Nanobody variants against Neorickettsia holo-[acyl-carrier-protein] synthase

The starting design is a 121-residue nanobody (VHH) that sits against the β-strands of its target, holo-[acyl-carrier-protein] synthase from Neorickettsia. All structures and outcomes here are predictions from a structural model, plausible but not checked by experiment.

Target sequence: MKKKTSIGVDIVKLSRIEKVLELYQQKFLSRFFDMNEIKEAKAHCGKGMVSYLAKRFAAKEAIIKARGHGIGLAIKQISIRNNCKGKPFIYFKDRMLRNSQISLSDDGDYAIAFVVLGDRI

Starting design: QVQLQESGGGLVQPGGSLRLSCAASGFTFSTVEMYWVRQAPEKGLEWVSTINEDGSRTYYADSVKGRFTVSRDNAKNTLYLQMNSLKPEDAAQYYCAKASKTSSGIQLNYRGQGTQVTVSS

Modelled complex:
């Protein structure tokens, strides 16, 4: 049976994430990220933390776009976790999406996430 | 009737260069973001590069940064990918794609056959 591939892309300004983090701090983190992501983000300093968060925020937005409208998807139920080699993987409700791919990159004041979903969420 | 025609692929030695072109028609090229993606045998679709509407912002996958340059000529309705310092892992079928007007994501439009890039010593 043919599986439909869904693609999402999102681009996020690092300065926007920095500003929101400055204004809302723990409210922002707890609203948009799970505990694993918050723990990893806090292992970074300064702009490294902002970049980490911006990539994950863009990734979650890209995943939501790729999934489309329909099921009420809480952004916190999506978790982007690196393996031991630093490669990011998508988790939904603590389960890895094995047939999906994610690419994260940043340059200057922008982060981009490109997501290919092979699994239904 | 959106049409995207890729060209410029071929066989090249490692370290070599190729320039891919994507001729676009059937839509207002200057108003959409354009994408380069690639697919190697037994691999999923991989994002390569993105360029915004006027070419003022470009984005690259980490695996190609510093080696590939995306550009566009809106007067000629043509997208380009300059590929330098090619590696065996760059061998793939390359496709251009456009952002979808349907608002919740990118609908990848496989209108062309792509162009094959082969890198062998």
């Amino acid at each position: 049976m043919k599986k439909k591939t869904s693609i999402g892309v999102d681009i996020v300004k690092l300065s926007r994430i920095e500003k929101v983090l400055e204004l809302y701090q723990q409210k922002f983190l707890s609203r948009f990220f799970d505990m694993n992501e918050i723990k990893e983000a806090k292992a970074h300093c300064g702009k490294g933390m902002v970049s980490y968060l911006a990539k994950r925020f863009a990734a979650k937005e890209a995943i939501i776009k790729a999934r489309g409208h329909g099921i009420g998807l809480a952004i916190k139920q999506i978790s982007i976790r690196n393996n031991c080699k630093g490669k990011p993987f998508i988790y939904f409700k603590d389960r890895m999406l094995r047939n999906s791919q994610i690419s994260l990159s940043d340059d200057g004041d922008y982060a981009i996430a490109f997501v290919v979903l092979g699994d239904r969420i | 009737q959106v049409q995207l025609q890729e060209s410029g692929g071929g066989l090249v030695q490692p370290g070599g260069s190729l320039r891919l072109s994507c001729a676009a028609s059937g839509f207002t090229f200057s108003t959409v973001e354009m994408y380069w993606v690639r697919q190697a045998p037994e691999k999923g679709l991989e994002w390569v590069s993105t360029i915004n509407e006027d070419g003022s912002r470009t984005y690259y996958a980490d695996s190609v940064k510093g080696r590939f340059t995306v550009s566009r000529d809106n007067a000629k309705n043509t997208l380009y990918l300059q590929m330098n310092s090619l590696k065996p892992e760059d061998a793939a079928q390359y496709y251009c794609a456009k952002a979808s007007k349907t608002s919740s994501g990118i609908q990848l439009n496989y209108r062309g056959q792509g162009t094959q890039v082969t890198v062998s010593s």

Numbering runs sequentially along each chain, without an antibody scheme. From the binder's framework, Trp47 lies across target Ser103, Ser105, Ile112 and Phe114. Binder Asp62, Lys65 and the Tyr60 backbone hydrogen-bond to target Ser105, and that lysine also bonds to the target's Asp106 backbone. In CDR2, Thr50, Arg57 and Tyr59 cover a patch formed by target Ile11, Tyr110 and Ile112. Tyr35 of CDR1 meets target Val9 and Phe114, while Ile106 and Leu108 of CDR3 rest on target Val9 and Ile7, respectively. Each variant is made from the template, meaning the best design so far.

1. The mutations are R57N and S104D. Binder Arg57 lies against target Tyr110 and hydrogen-bonds to it, while Ser104 in CDR3 grazes target Lys65 and Ala66. Once both are made, the binder is predicted to grip the target far more loosely than the template does. The model finds no reliable placement, so new contacts cannot be read. Loss of the Tyr110 interaction is a possible cause, but the two mutations are not separated.

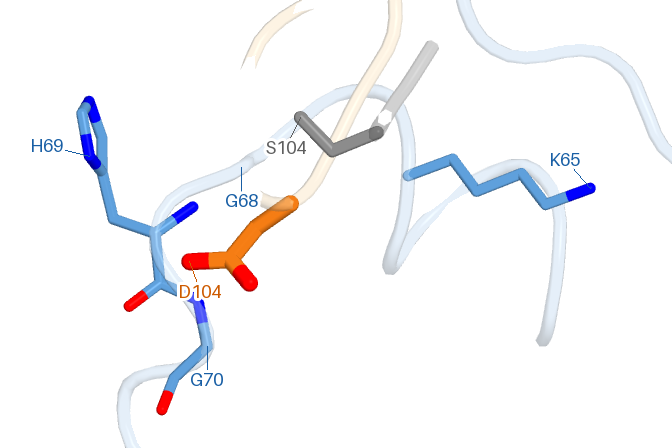
Close-up of S104D, with the old side chain in gray, the new one in orange, and target Lys65, Gly68, His69 and Gly70 in blue. These views use one predicted model apiece and draw its polar contacts as dashes; a bond that most other predictions lack is treated as absent in the text.

2. This variant combines Y35K, R57G and S104D. Binder Tyr35 contacts target Val9 and Phe114, Arg57 holds target Tyr110, and Ser104 sits at the interface's edge. Note: the three mutations are expected to weaken the complex greatly. The binding arrangement becomes uncertain. A charge beside hydrophobic residues and a missing side chain at position 57 could both be costly, though neither is tested alone here.

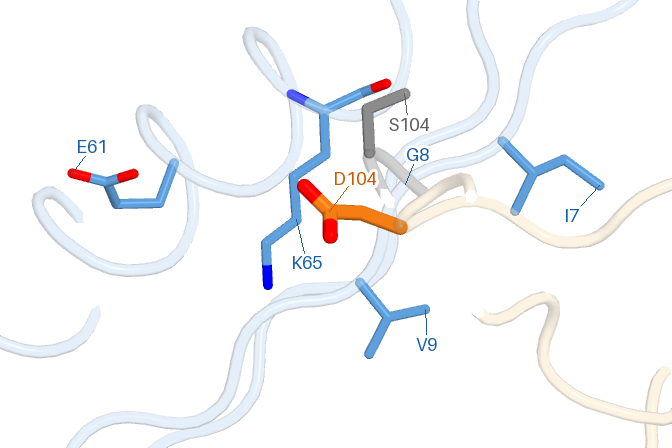
S104D, with the variant laid onto the earlier design's pose, shown with target Ile7, Gly8, Val9, Glu61 and Lys65.

3. R57V alone replaces the CDR2 arginine that leans on and bonds to target Tyr110. With this mutation, the modelled complex seems much more loosely bound. No dependable pose emerges, and this time the loss traces to one position. Valine is short and has no side-chain hydrogen-bond donor, so it probably cannot reproduce either the reach or the polar contact of arginine.

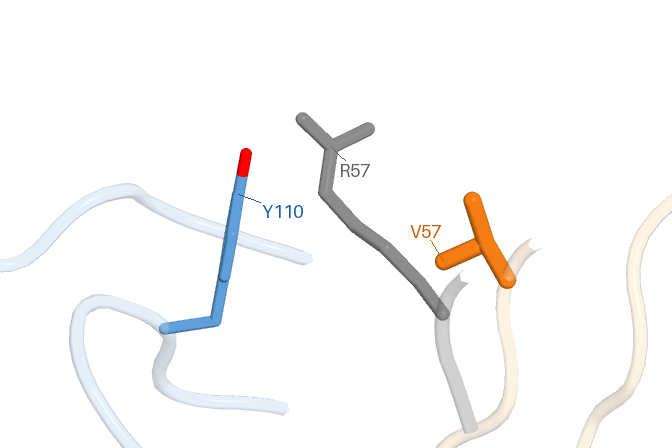
R57V shown with target Tyr110.

4. Y59R changes the CDR2 tyrosine that nestles against target Ile11, Tyr110 and Ile112. Once it is made, the binder is expected to hold the target far more loosely than the template does. Its position on the target is no longer well defined. The likely reason is that this largely nonpolar patch offers little compensation for burying a charged guanidinium group.

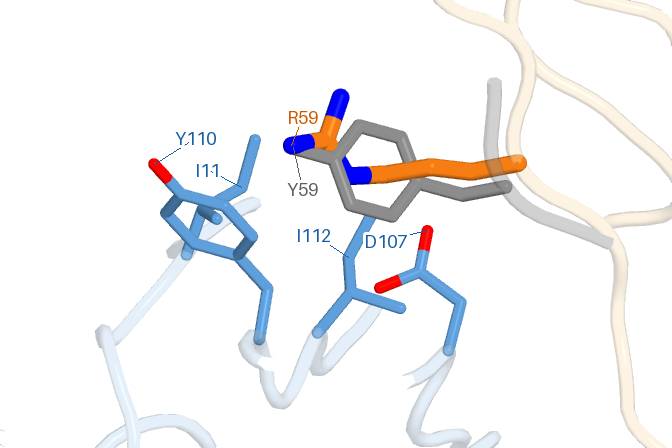
Y59R shown with target Ile11, Asp107, Tyr110 and Ile112.

5. S104T adds a methyl group to the CDR3 serine that brushes target Lys65 and Ala66. Note: this mutation is expected to leave the strength of the complex about unchanged. Binder Thr104 makes only glancing contact with target Lys65, Gly68 and His69, which suggests that a conservative swap at this edge has little to gain or lose. The starting design remains the template.

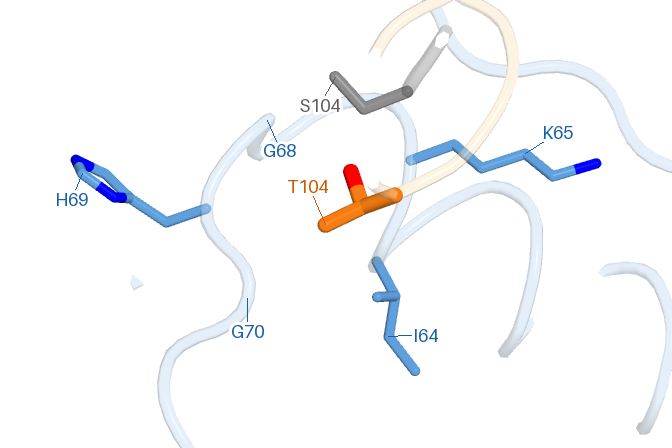
S104T shown with target Ile64, Lys65, Gly68, His69 and Gly70.

6. M34E is paired with R57L. Met34 in CDR1 has no lasting contact with the target, whereas binder Arg57 engages target Tyr110. With these mutations, the predicted complex seems far more loosely bound. The model cannot settle on a pose. Leucine, like valine, lacks arginine's length and hydrogen-bonding tip, which makes R57L a plausible cause, although M34E may contribute.

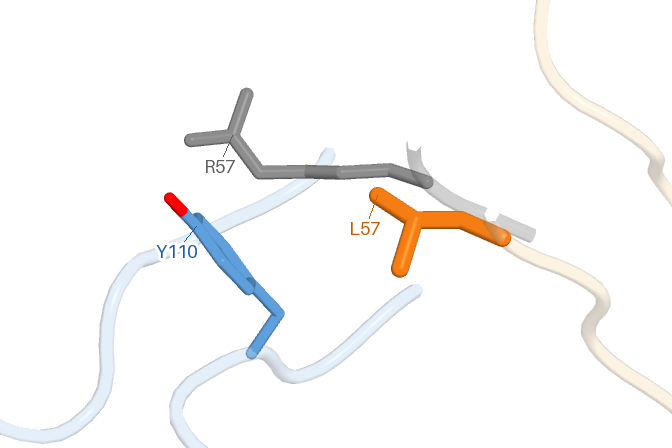
R57L shown with target Tyr110.

7. M34E now accompanies N109H. Neither Met34 in CDR1 nor Asn109 in CDR3 touches the target consistently. Once both are made, the binder is predicted to grip the target more tightly than the template does. Glu34 and His109 also make no steady contact, so the contacts do not explain the gain, and neither mutation can be credited alone. This variant becomes the template.

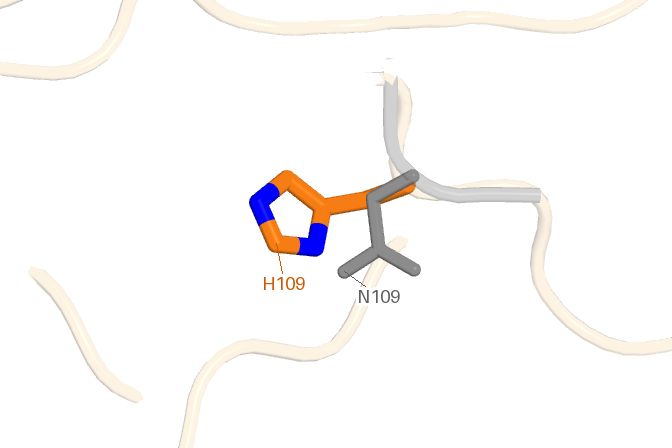
N109H, with no target residue close enough to be drawn.

8. The mutations are N52K in CDR2, and S100V and L108D in CDR3. Binder Asn52 and Ser100 have no regular target partner, while Leu108 rests on target Ile7. Note: this set is expected to weaken the complex severely. The binder shifts, and its Asp108 lies against target Lys4 in a salt bridge, while Lys52 and Val100 remain unengaged. Binder His109 picks up target Ile7, but Thr50 leaves target Ile112. The salt bridge may not repay the disturbed hydrophobic packing, though the other two mutations could also affect the loops.

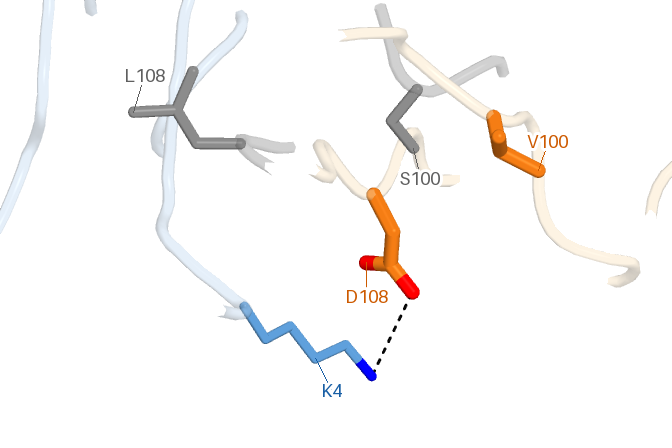
L108D and S100V, with the old binder laid onto the new pose, shown with target Lys4.

9. R57I comes with G105V. In this template, binder Arg57 lies against target Tyr110, and Gly105 in CDR3 just reaches target Lys65. With the pair, the computed complex seems much more loosely bound. There is no trustworthy pose to inspect. The result resembles the other replacements of Arg57, although a branched residue in place of glycine might also strain CDR3.

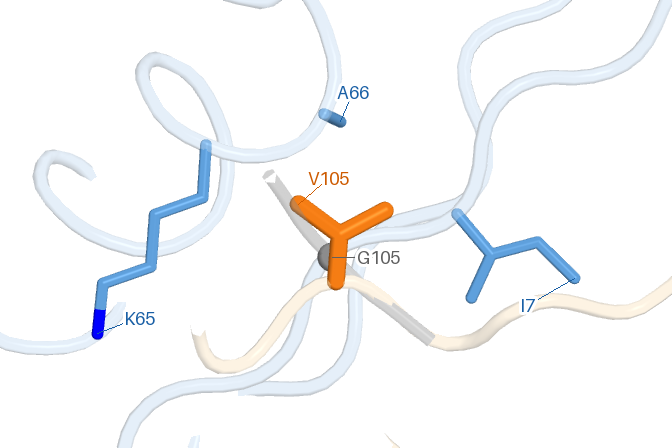
G105V shown with target Ile7, Lys65 and Ala66.

10. Y59M exchanges the binder's aromatic ring on target Ile11, Tyr110 and Ile112 for a flexible thioether. Once it is made, the predicted grip on the target is tighter than the template's. Met59 keeps those partners and adds target Ala111, while binder Thr50 loses target Ile112. Methionine probably moulds itself to the nonpolar patch without the charge that arginine brings. Y59M joins M34E and N109H in the template.

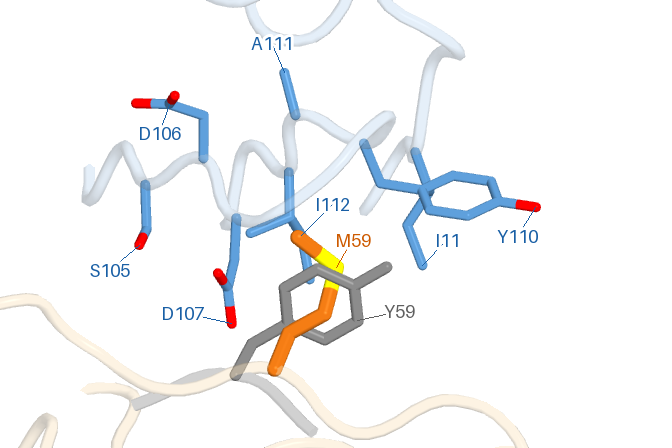
Y59M shown with target residues including Ile11, Tyr110, Ala111 and Ile112.

11. E33L removes the charge from a CDR1 glutamate that has no persistent target contact. Note: the mutation is expected to weaken the complex by a wide margin. Leu33 only skims target Ile11. Binder Thr50 regains target Ile112, and Met59 now also meets target Asp106. These added contacts do not account for the loss.

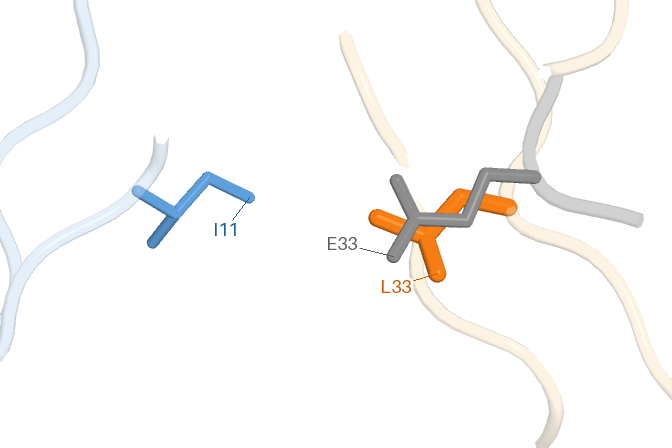
E33L shown with target Ile11.

12. Y35M replaces the CDR1 tyrosine that sits on target Val9 and Phe114. With it, the modelled complex seems more loosely bound. Met35 touches the same residues, so the difference may lie in the quality of packing, with a flat, rigid ring fitting beside Phe114 better than a flexible chain. The template keeps Tyr35.

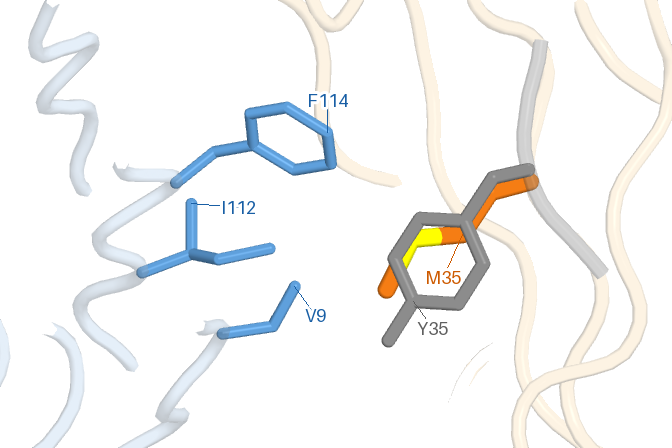
Y35M shown with target Val9, Ile112 and Phe114.

13. This variant combines E33L, the reversion M59Y, and L108D. Binder Glu33 has no steady partner, Met59 covers target Ile11, Tyr110, Ala111 and Ile112, and Leu108 contacts target Ile7. Once all three are made, the binder is expected to grip the target more tightly than the template does. The pose shifts, leaving Leu33 grazing target Val9 and Ile11, Tyr59 back on its original partners, and Asp108 without a stable contact. Binder Tyr35 and Ile106 give up target Val9, while binder Gln107 now lies against it and hydrogen-bonds to its backbone. Binder Thr50 recovers target Ile112. Since E33L alone and L108D in another combination both fare very poorly, the gain probably depends on the combination and its new seating. All three are carried into the template.

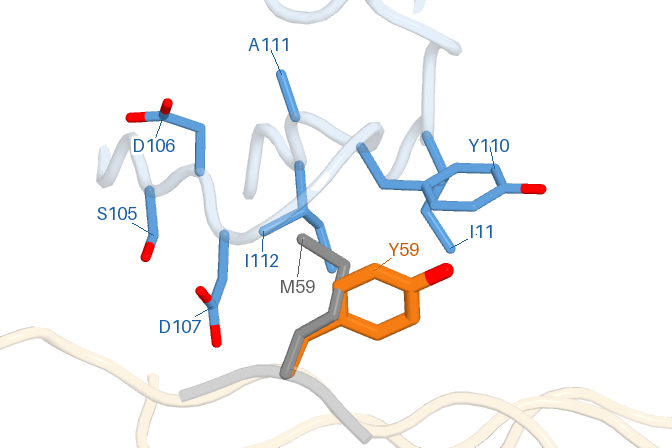
M59Y shown with target residues including Ile11, Tyr110, Ala111 and Ile112.

14. R57A trims the binder arginine that, in the shifted pose too, touches and hydrogen-bonds to target Tyr110. Note: this mutation is expected to weaken the complex greatly. Ala57 holds no steady contact, and binder Lys65 loses its hydrogen bond to the target's Asp106 backbone. This suggests that Arg57 both engages Tyr110 and helps keep the neighbouring framework seated.

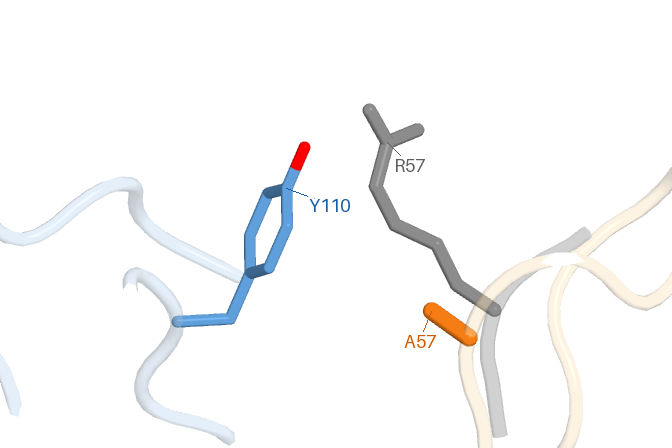
R57A shown with target Tyr110.

15. The mutations are R57V, A99I and G105E. Binder Arg57 engages target Tyr110, while Ala99 and Gly105 in CDR3 lightly touch target Val9 and Lys65, respectively. With these three, the predicted complex seems far more loosely bound. Val57 loses Tyr110, Ile99 presses on target Val9, and Glu105 brushes target Ile64, Lys65 and Gly68. Binder Leu33 settles onto target Ile11. However, hydrogen bonds disappear between binder Leu45 and target Gln101, binder Lys65 and target Asp106, and binder Gln107 and target Lys65. The extra nonpolar contact apparently cannot offset these losses, and R57V, given its earlier result, may be enough to explain the outcome.

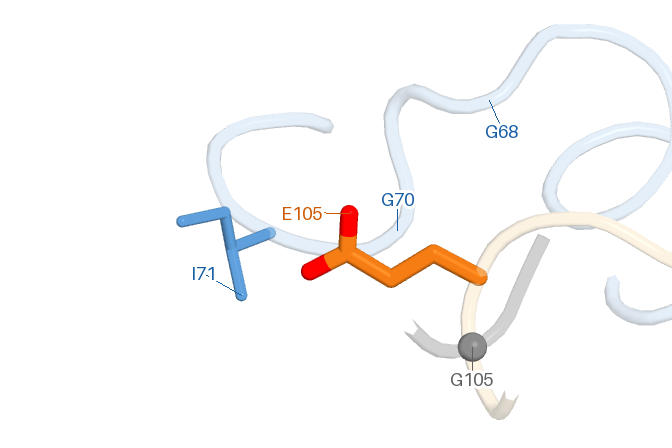
G105E shown with target Gly68, Gly70 and Ile71.

16. Q107L replaces a CDR3 amide with a hydrocarbon of similar size. Binder Gln107 fits against target Val9 and Lys65, hydrogen-bonds to the Val9 backbone, and shares a backbone-to-backbone hydrogen bond with that lysine. Once the mutation is made, the binder is predicted to hold the target far more loosely than the template does. Leu107 merely grazes target Ile7, and binder His109 loses its hydrogen bond to the Ile7 backbone. The amide probably pins CDR3 to the target strand in a way that leucine cannot.

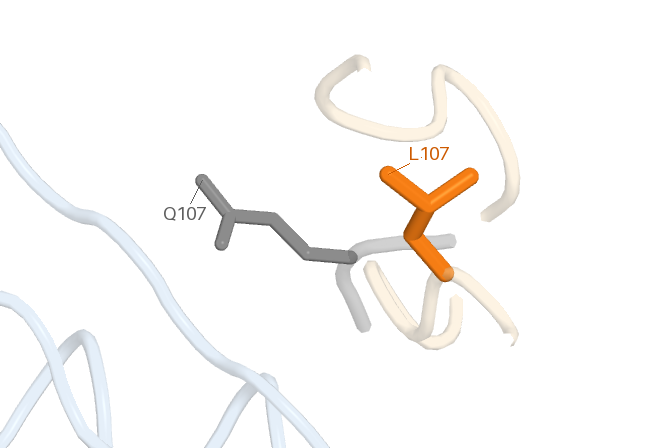
Q107L, with the old binder laid onto the new pose and no target residue close enough to be drawn.

The best design overall is variant 13, which differs from the start by E33L, M34E, L108D and N109H. It is predicted to bind far better than the starting design, and its interface is modelled with confidence.

Final design: QVQLQESGGGLVQPGGSLRLSCAASGFTFSTVLEYWVRQAPEKGLEWVSTINEDGSRTYYADSVKGRFTVSRDNAKNTLYLQMNSLKPEDAAQYYCAKASKTSSGIQDHYRGQGTQVTVSS

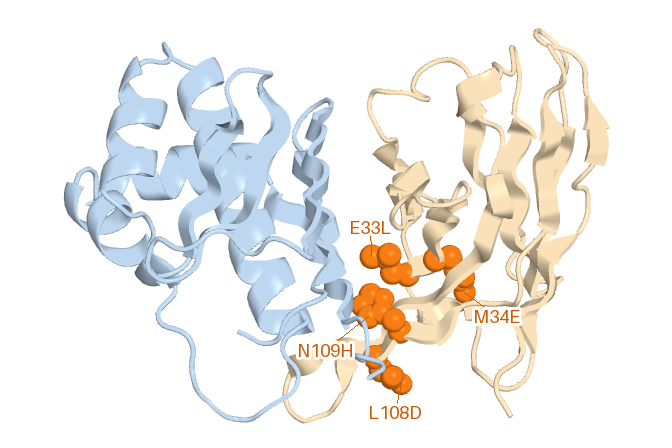
The whole final complex, with the target in pale blue, the binder in pale orange, and the side chains that differ from the start as orange spheres.

The predictions favor a binder that covers the target's hydrophobic strand residues and secures that cover with hydrogen bonds. The clearest preference is for the long, hydrogen-bonding Arg57 against target Tyr110. Binder position 59 calls for a large, uncharged side chain over target Ile11, Tyr110 and Ile112, with methionine ahead in the direct comparison and tyrosine serving in the final combination. At binder position 35, beside target Phe114, tyrosine is preferred to methionine. Binder Val37, Trp47 and Thr50 supply further packing, and Leu45, Tyr60 and Lys65 supply hydrogen bonds, though none of these is varied.

In the final pose, the predictions favor polar CDR3 residues that bond to the target's backbone: Gln107 at target Val9 and Lys65, and His109 at target Ile7. The retained mutations are supported only in their combinations, M34E with N109H, and E33L with L108D and the return to Tyr59. The changes to avoid are a shorter or purely nonpolar residue at binder position 57, arginine at 59, leucine at 107, and E33L on its own in the Met59 background.